# Fitting a nanobody to a bacterial thioredoxin

The nanobody covers a patch of loops and a short helical stretch on a bacterial thiol reductase thioredoxin. Exposed leucine and phenylalanine side chains offer nonpolar surface, bordered by acidic residues and an arginine.

Target sequence: MKILNKYDDIMQFIENNAAVLLYFSGKNCSVCTVLKPKIKESFETHFPKIVLVEVPTDEALETTAKFGVFSLPTMILYIEKKEFLKRGRNMSVPLFVEEVKRVYELYFEDKK

Starting nanobody: EVQLVESGGGLVQAGGSLRLSCVASGITISNDILAWYRQPPGNERDWVATIYETKTAYADSVKGRFTVSRDNAKNTLYLQMNSLEPEDTATYYCWDIHYEIWGQGTLVTVSS

Structure prediction before any mutation:
Amino acid sequence: MKILNKYDDIMQFIENNAAVLLYFSGKNCSVCTVLKPKIKESFETHFPKIVLVEVPTDEALETTAKFGVFSLPTMILYIEKKEFLKRGRNMSVPLFVEEVKRVYELYFEDKK
Amino acid sequence: EVQLVESGGGLVQAGGSLRLSCVASGITISNDILAWYRQPPGNERDWVATIYETKTAYADSVKGRFTVSRDNAKNTLYLQMNSLEPEDTATYYCWDIHYEIWGQGTLVTVSS
């Protein structure tokens, strides 16, 4: 995953990319360590147009607060600068993938 | 049982100072990202300040007036509030991002 720490850099990245998933992680976060490879593998397999960005909260305190992140891990999906989905540590990866797939197809693959 | 208990709130005149405390029990906060939030009457919770190790971050509205600190030996988070203004009136909550638990808060009322 690409790593970004500063709020303005992340906002510029969101503006310059069609779809971005932010993954807010933390030092000493065991759930973050387990969930990150599952999210990475699932998104690389199913959503090649979504760019994955890790935000390490321990190096990005102000950024984390400005995004309204209250728990770790938190995932936020942006498409065309709009927030579409936000999910925390208790999320189901298969269900999240299905939610993202519906939005992904609408934006990138819906030709009907 | 994990608990965060805020204290030190009260009524204070504009220009005054207050020091809030948040005592943690059932957890050790020394390696955690810790934050203060506030909820003005009838409004949503707003971020105030965050601390991790020696790093701190502040909302623009409180920079230069508020200082976040901690005492790891007492398992306690502090917020020193100086030059208080009526718009600082709120219930103040401490937050440990790793445990997703709020205390009951401590009310700060700043009179004009």

Nothing here is measured: structures and binding outcomes alike are computed. Numbering is sequential along each chain and follows no antibody scheme.

At the start, the binder's Tyr37, Trp95, Ile97 and Trp102 gather around target Phe70, while its Ile33, Thr50, Tyr52 and Ala57 cover target Leu61. Each trial modifies the incumbent, the best design so far. Substituted residues always belong to the binder.

## Trial 1

CDR3 receives phenylalanine in place of Ile97 and asparagine in place of His98. Ile97 rests on target Phe70, Ser71 and Leu72, and the His98 backbone hydrogen-bonds to target Arg89. Relative to the starting design, the pair makes a better predicted binder, which becomes the incumbent.

Phe97 touches only target Phe70, Asn98 grazes target Asn28, and binder Lys63 gains a salt bridge to target Glu62. That bridge may contribute, since the sparser local contacts do not explain the gain.

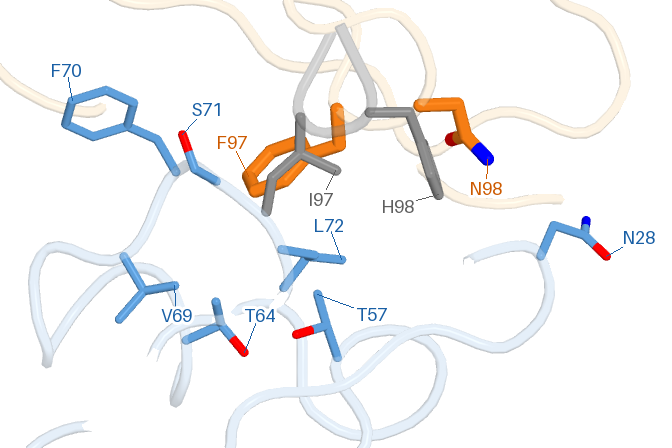
Phenylalanine in place of Ile97 and asparagine in place of His98, with old side chains gray, new ones orange and target residues, including Asn28 and Phe70, blue. Dashes in these pictures mark polar contacts in a single prediction; the text counts only contacts that most of the models share.

## Trial 2

This trial puts histidine in place of Asn98, which grazes target Asn28, and arginine in place of Glu100, which lies against target Ser71 and pairs with target Arg89. With both present, the binder is predicted to bind far worse, and the incumbent stays.

No reliable binding arrangement emerges. A likely cause is the charge reversal, which would set one arginine against another.

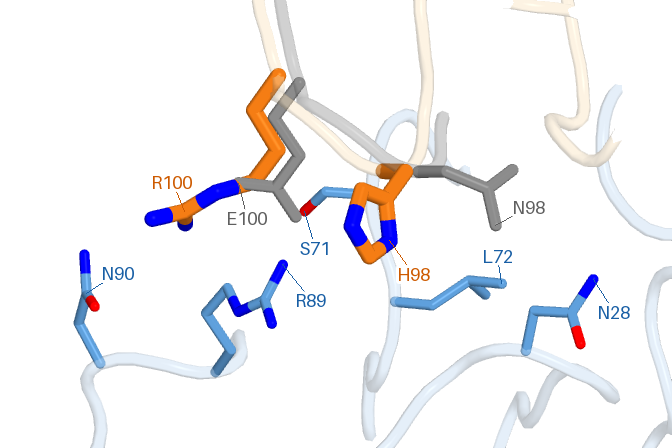
Histidine in place of Asn98 and arginine in place of Glu100, with target Asn28, Ser71 and Arg89.

## Trial 3

Next come threonine in place of Ile33, a CDR1 contact for target Thr57 and Asp58, and lysine in place of Asn98, near target Asn28. The modelled interface is much poorer than the incumbent's, and both are dropped.

The variant cannot be placed with confidence. Threonine may supply too little nonpolar bulk, though lysine could share the blame.

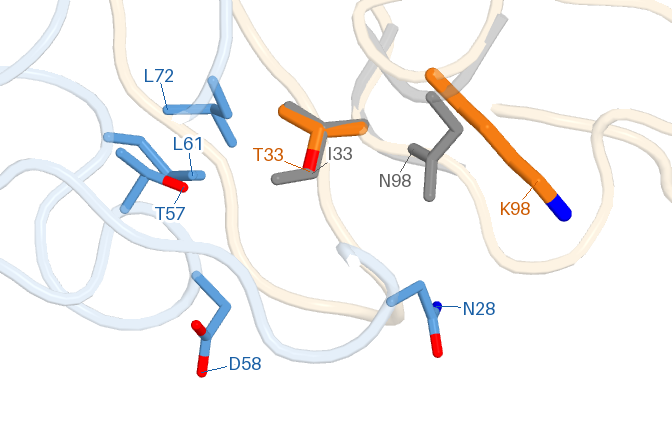
Threonine in place of Ile33 and lysine in place of Asn98, with target Asn28, Thr57 and Asp58.

## Trial 4

CDR2 takes phenylalanine in place of Ile51, which skims target Leu61, and isoleucine in place of Tyr52, which lies on target Asp58 and Leu61. In predicted binding, a large advantage goes to the incumbent, which is kept.

The complex is too uncertain to read. A bulkier residue 51 might distort the loop, or branched isoleucine might cover the target less well than a flat ring.

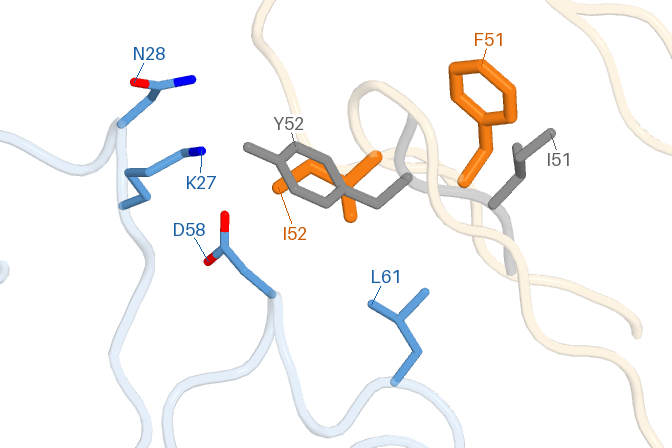
Phenylalanine in place of Ile51 and isoleucine in place of Tyr52, with target Asp58 and Leu61.

## Trial 5

Serine in place of Ile33 accompanies phenylalanine in place of Tyr52. Both old residues touch target Asp58, with Ile33 also on target Thr57 and Tyr52 on target Leu61. This variant is expected to bind far more loosely and is set aside.

It has no dependable pose. Phenylalanine preserves the ring, so the loss of bulk at position 33 is the likelier cause.

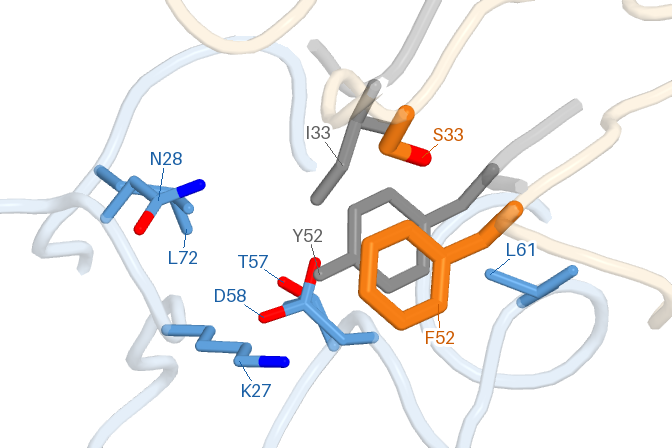
Serine in place of Ile33 and phenylalanine in place of Tyr52, with target Thr57, Asp58 and Leu61.

## Trial 6

The sole substitution is tyrosine in place of Ile33, which contacts target Thr57 and Asp58. For this change, computed binding is about steady, so the incumbent remains.

Tyr33 meets target Thr57 and Leu61, and binder Phe97 reaches target Ser71. However, binder Lys63 loses its salt bridge, and binder Trp95 its hydrogen bond to the target Phe70 backbone. Gains and losses plausibly cancel.

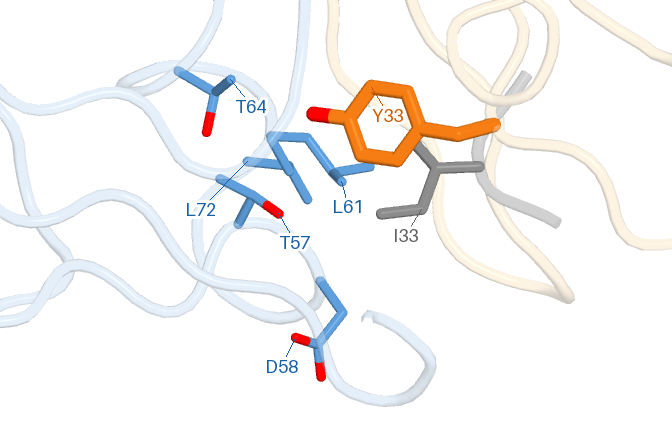
Tyrosine in place of Ile33, with target Thr57, Asp58 and Leu61.

## Trial 7

The variant has phenylalanine in place of Ala57, which sits against target Leu61 and Glu62, and glutamine in place of Glu100, the partner of target Ser71 and Arg89. Relative to the incumbent, these make a much poorer predicted binder, and neither is kept.

No convincing complex forms. The ring may not fit where a methyl group does, and neutral glutamine cannot sustain a salt bridge.

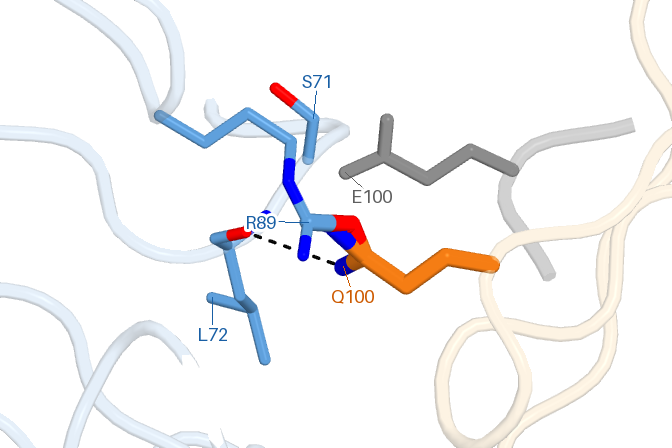
Glutamine in place of Glu100, with target Ser71, Leu72 and Arg89.

## Trial 8

Methionine goes in place of Asn31, which brushes target Asn28, and leucine in place of Phe97, which rests on target Phe70. With these in place, the binder is modelled to bind better, and both carry forward.

Met31 still only brushes its neighbor, but Leu97 spans target Phe70, Ser71 and Leu72, and binder Ile33 gains target Leu61. The wider packing plausibly outweighs the loss of the binder's Lys63 salt bridge and Trp95 hydrogen bond, although neither substitution is tested alone.

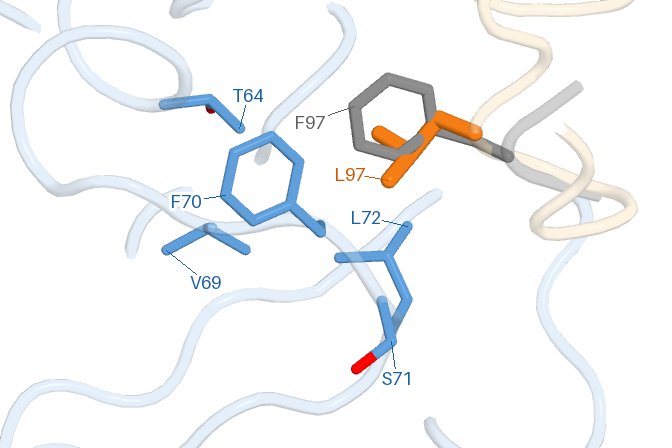
Leucine in place of Phe97, with target Phe70, Ser71 and Leu72.

## Trial 9

This trial pairs leucine in place of Tyr52, which covers target Asp58 and Leu61, with arginine in place of Lys55, which forms a salt bridge with target Glu59. The predicted interface is worse than the incumbent's, and the pair is dropped.

Both positions keep their partners, and Arg55 adds a hydrogen bond to the target Asp58 backbone. The contacts do not explain the decline, though leucine may fit less closely than a ring.

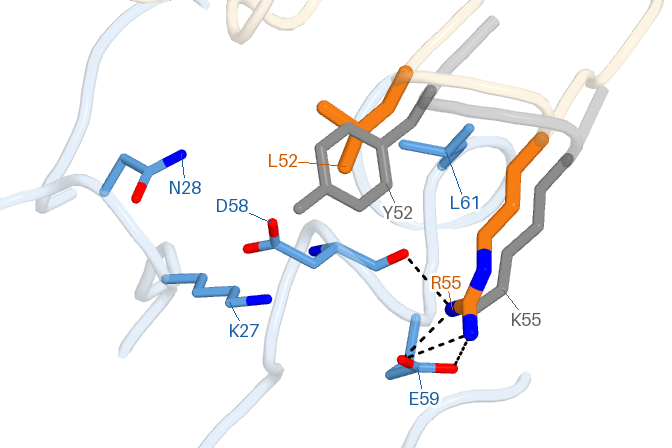
Leucine in place of Tyr52 and arginine in place of Lys55, with target Asp58, Glu59 and Leu61.

## Trial 10

Leucine goes in place of both Tyr52 and Ala57, which between them touch target Asp58, Leu61 and Glu62. The computed binding comparison strongly favors the incumbent, which stays.

The variant's position on the target is unresolved. As in trial 7, enlarging residue 57 may crowd the target helix, here alongside the loss of a ring.

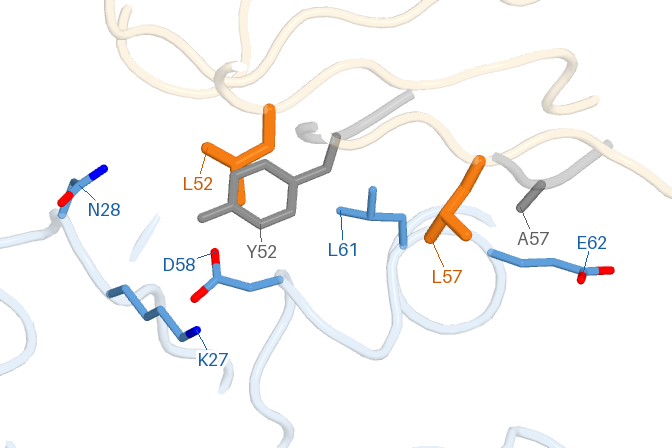
Leucine in place of both Tyr52 and Ala57, with target Asp58, Leu61 and Glu62.

## Trial 11

The substitutions are leucine in place of Ile51, in faint contact with target Leu61, and methionine in place of Glu100, which engages target Ser71 and Arg89. The binder is predicted to hold the target more loosely, so neither is adopted.

Leu51 remains marginal, and Met100 retains target Ser71 but forms no salt bridge. The missing negative charge is the probable cost, consistent with trials 2 and 7.

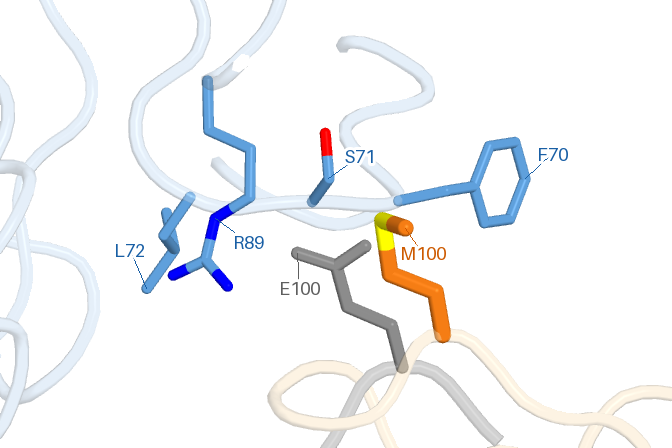
Methionine in place of Glu100, with target Ser71 and Arg89.

## Trial 12

CDR2 receives glutamate in place of Tyr52, on target Asp58 and Leu61, and tyrosine in place of Lys55, paired with target Glu59. For this pair, expected binding is far lower, and the incumbent stands.

No trustworthy pose results. Adding an acid and removing a base beside two target carboxylates probably creates repulsion.

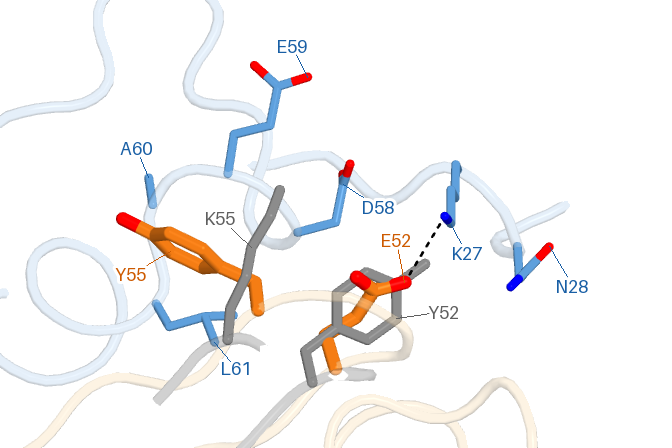
Glutamate in place of Tyr52 and tyrosine in place of Lys55, with target Asp58, Glu59 and Leu61.

## Trial 13

Tyrosine in place of Ile33 returns, now in a binder carrying Met31 and Leu97, where Ile33 touches target Thr57, Asp58 and Leu61. Relative to the incumbent, it makes a better predicted binder and is kept.

Tyr33 lies against target Leu61 and Thr64 and hydrogen-bonds to the backbone of that leucine. Trial 6 lacks this bond and sacrifices two interactions already absent here, which may explain why one substitution fares differently in two backgrounds.

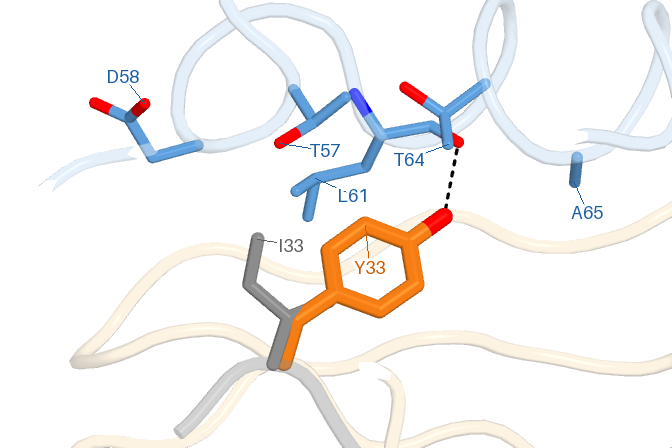
Tyrosine in place of Ile33, with target Thr57, Leu61 and Thr64.

## Trial 14

Histidine in place of Tyr52 joins arginine in place of Lys55. The old ring covers target Asp58 and Leu61, and the lysine pairs with target Glu59. With both changes, the binder is modelled to bind worse, and the incumbent is retained.

His52 keeps the ring's contacts, but Arg55 only skims the surface, without a salt bridge. That loss may matter, as may histidine's smaller, more polar ring.

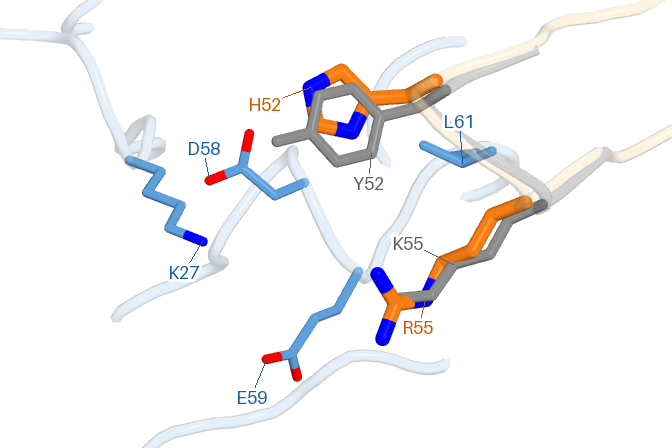
Histidine in place of Tyr52 and arginine in place of Lys55, with target Asp58, Glu59 and Leu61.

## Trial 15

Serine goes in place of Tyr33, which engages target Leu61 and Thr64, and asparagine in place of Leu97, which spans target Phe70, Ser71 and Leu72. The computed interface is far worse than the incumbent's, and both are discarded.

The binding mode is uncertain. These polar side chains probably weaken nonpolar packing on the helix and the loop at once.

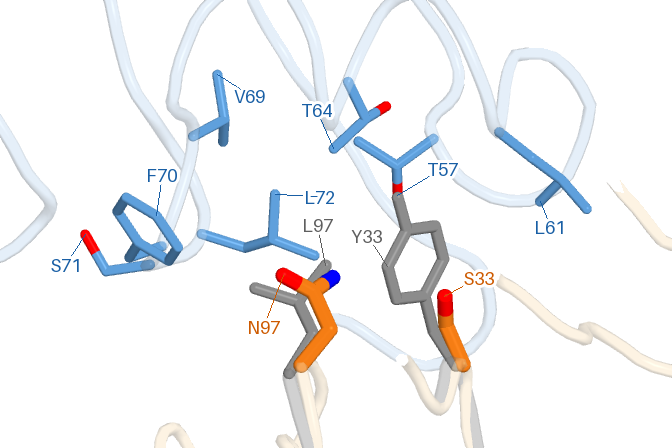
Serine in place of Tyr33 and asparagine in place of Leu97, laid onto the earlier design's pose, with target Leu61, Thr64 and Phe70.

## Trial 16

The single change is methionine in place of Leu97, which contacts target Phe70, Ser71 and Leu72. Against the incumbent, predicted binding is roughly a tie, and leucine stays.

Met97 reaches the same residues, suggesting that either aliphatic shape suits this site.

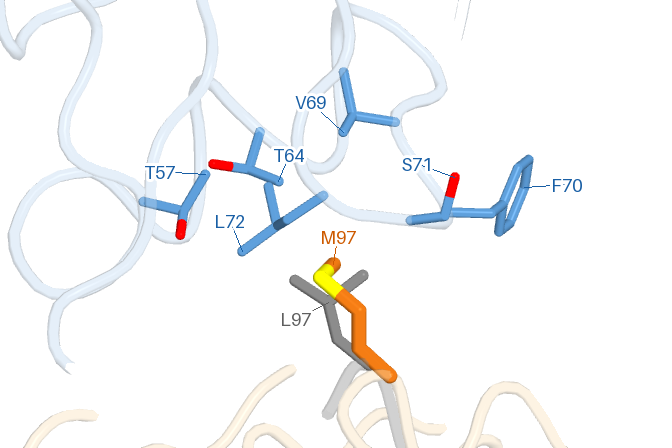
Methionine in place of Leu97, with target Phe70, Ser71 and Leu72.

## Trial 17

This trial combines phenylalanine in place of Tyr52, on target Asp58 and Leu61, with histidine in place of Tyr99, which has no lasting target contact. The variant is expected to bind more tightly and becomes the incumbent.

Phe52 keeps both partners and adds target Lys27, while binder Glu100 gains a hydrogen bond to target Ser71. The hydroxyl at position 52 thus seems dispensable. His99 makes no consistent contact but could act through the shape of CDR3, so the credit cannot be divided.

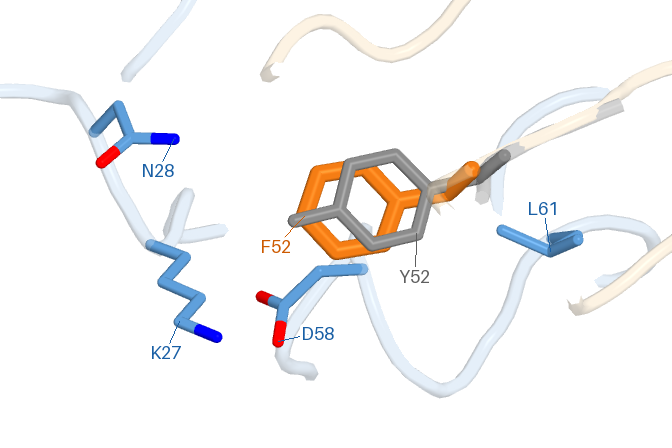
Phenylalanine in place of Tyr52, with target Lys27, Asp58 and Leu61.

## Trial 18

CDR1 takes aspartate in place of Thr28 and serine in place of Asp32. Neither old residue touches the target consistently. For this pair, predicted binding is higher, and both are kept.

The new residues also lack stable contacts, leaving the gain unexplained. An indirect effect on loop shape or charge distribution is possible.

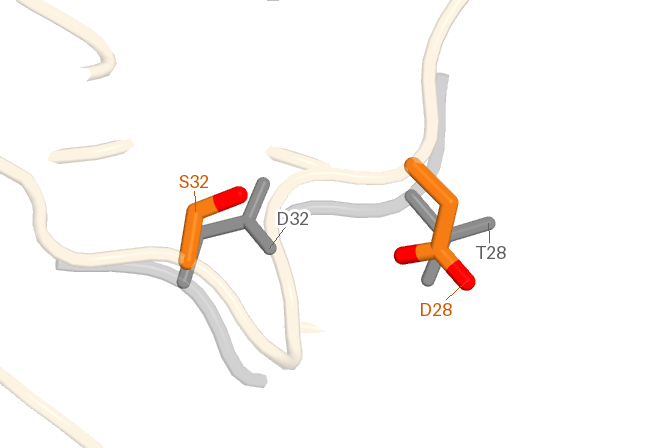
Aspartate in place of Thr28 and serine in place of Asp32, with no target residue close enough to draw.

## The resulting design

The best design overall comes from trial 18: EVQLVESGGGLVQAGGSLRLSCVASGIDISMSYLAWYRQPPGNERDWVATIFETKTAYADSVKGRFTVSRDNAKNTLYLQMNSLEPEDTATYYCWDLNHEIWGQGTLVTVSS

It differs from the start by Asp28, Met31, Ser32, Tyr33, Phe52, Leu97, Asn98 and His99. Its predicted binding is far better, and its interface is modelled with confidence.

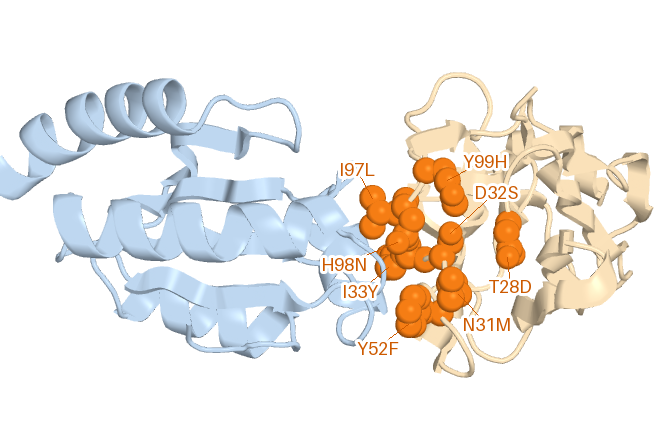
The whole final complex, with the target pale blue, the binder pale orange and side chains that differ from the start as orange spheres.

## What this target wants

The predictions favor nonpolar cover over two target residues. Around target Phe70, the binder keeps Tyr37, Trp95 and Trp102, none of them varied, with leucine or methionine at position 97. Around target Leu61 and its neighbors, the favored binder has tyrosine at 33, phenylalanine or tyrosine at 52 and a small alanine at 57. Only Tyr33 shows a gain on its own, and that gain depends on the background.

At the rim, the predictions favor complementary charges: binder Glu100 with target Arg89, and binder Lys55 with target Glu59. The final model also pairs binder Glu53 with target Lys27, while binder Met31 and Asn98 hydrogen-bond to that same target loop.

The predictions disfavor small polar residues at binder position 33, asparagine at 97, bulk at 57, aliphatic or more polar replacements at 52, and giving up Lys55 or Glu100. Each of these cautions rests on paired substitutions, so the share of any single position remains an inference.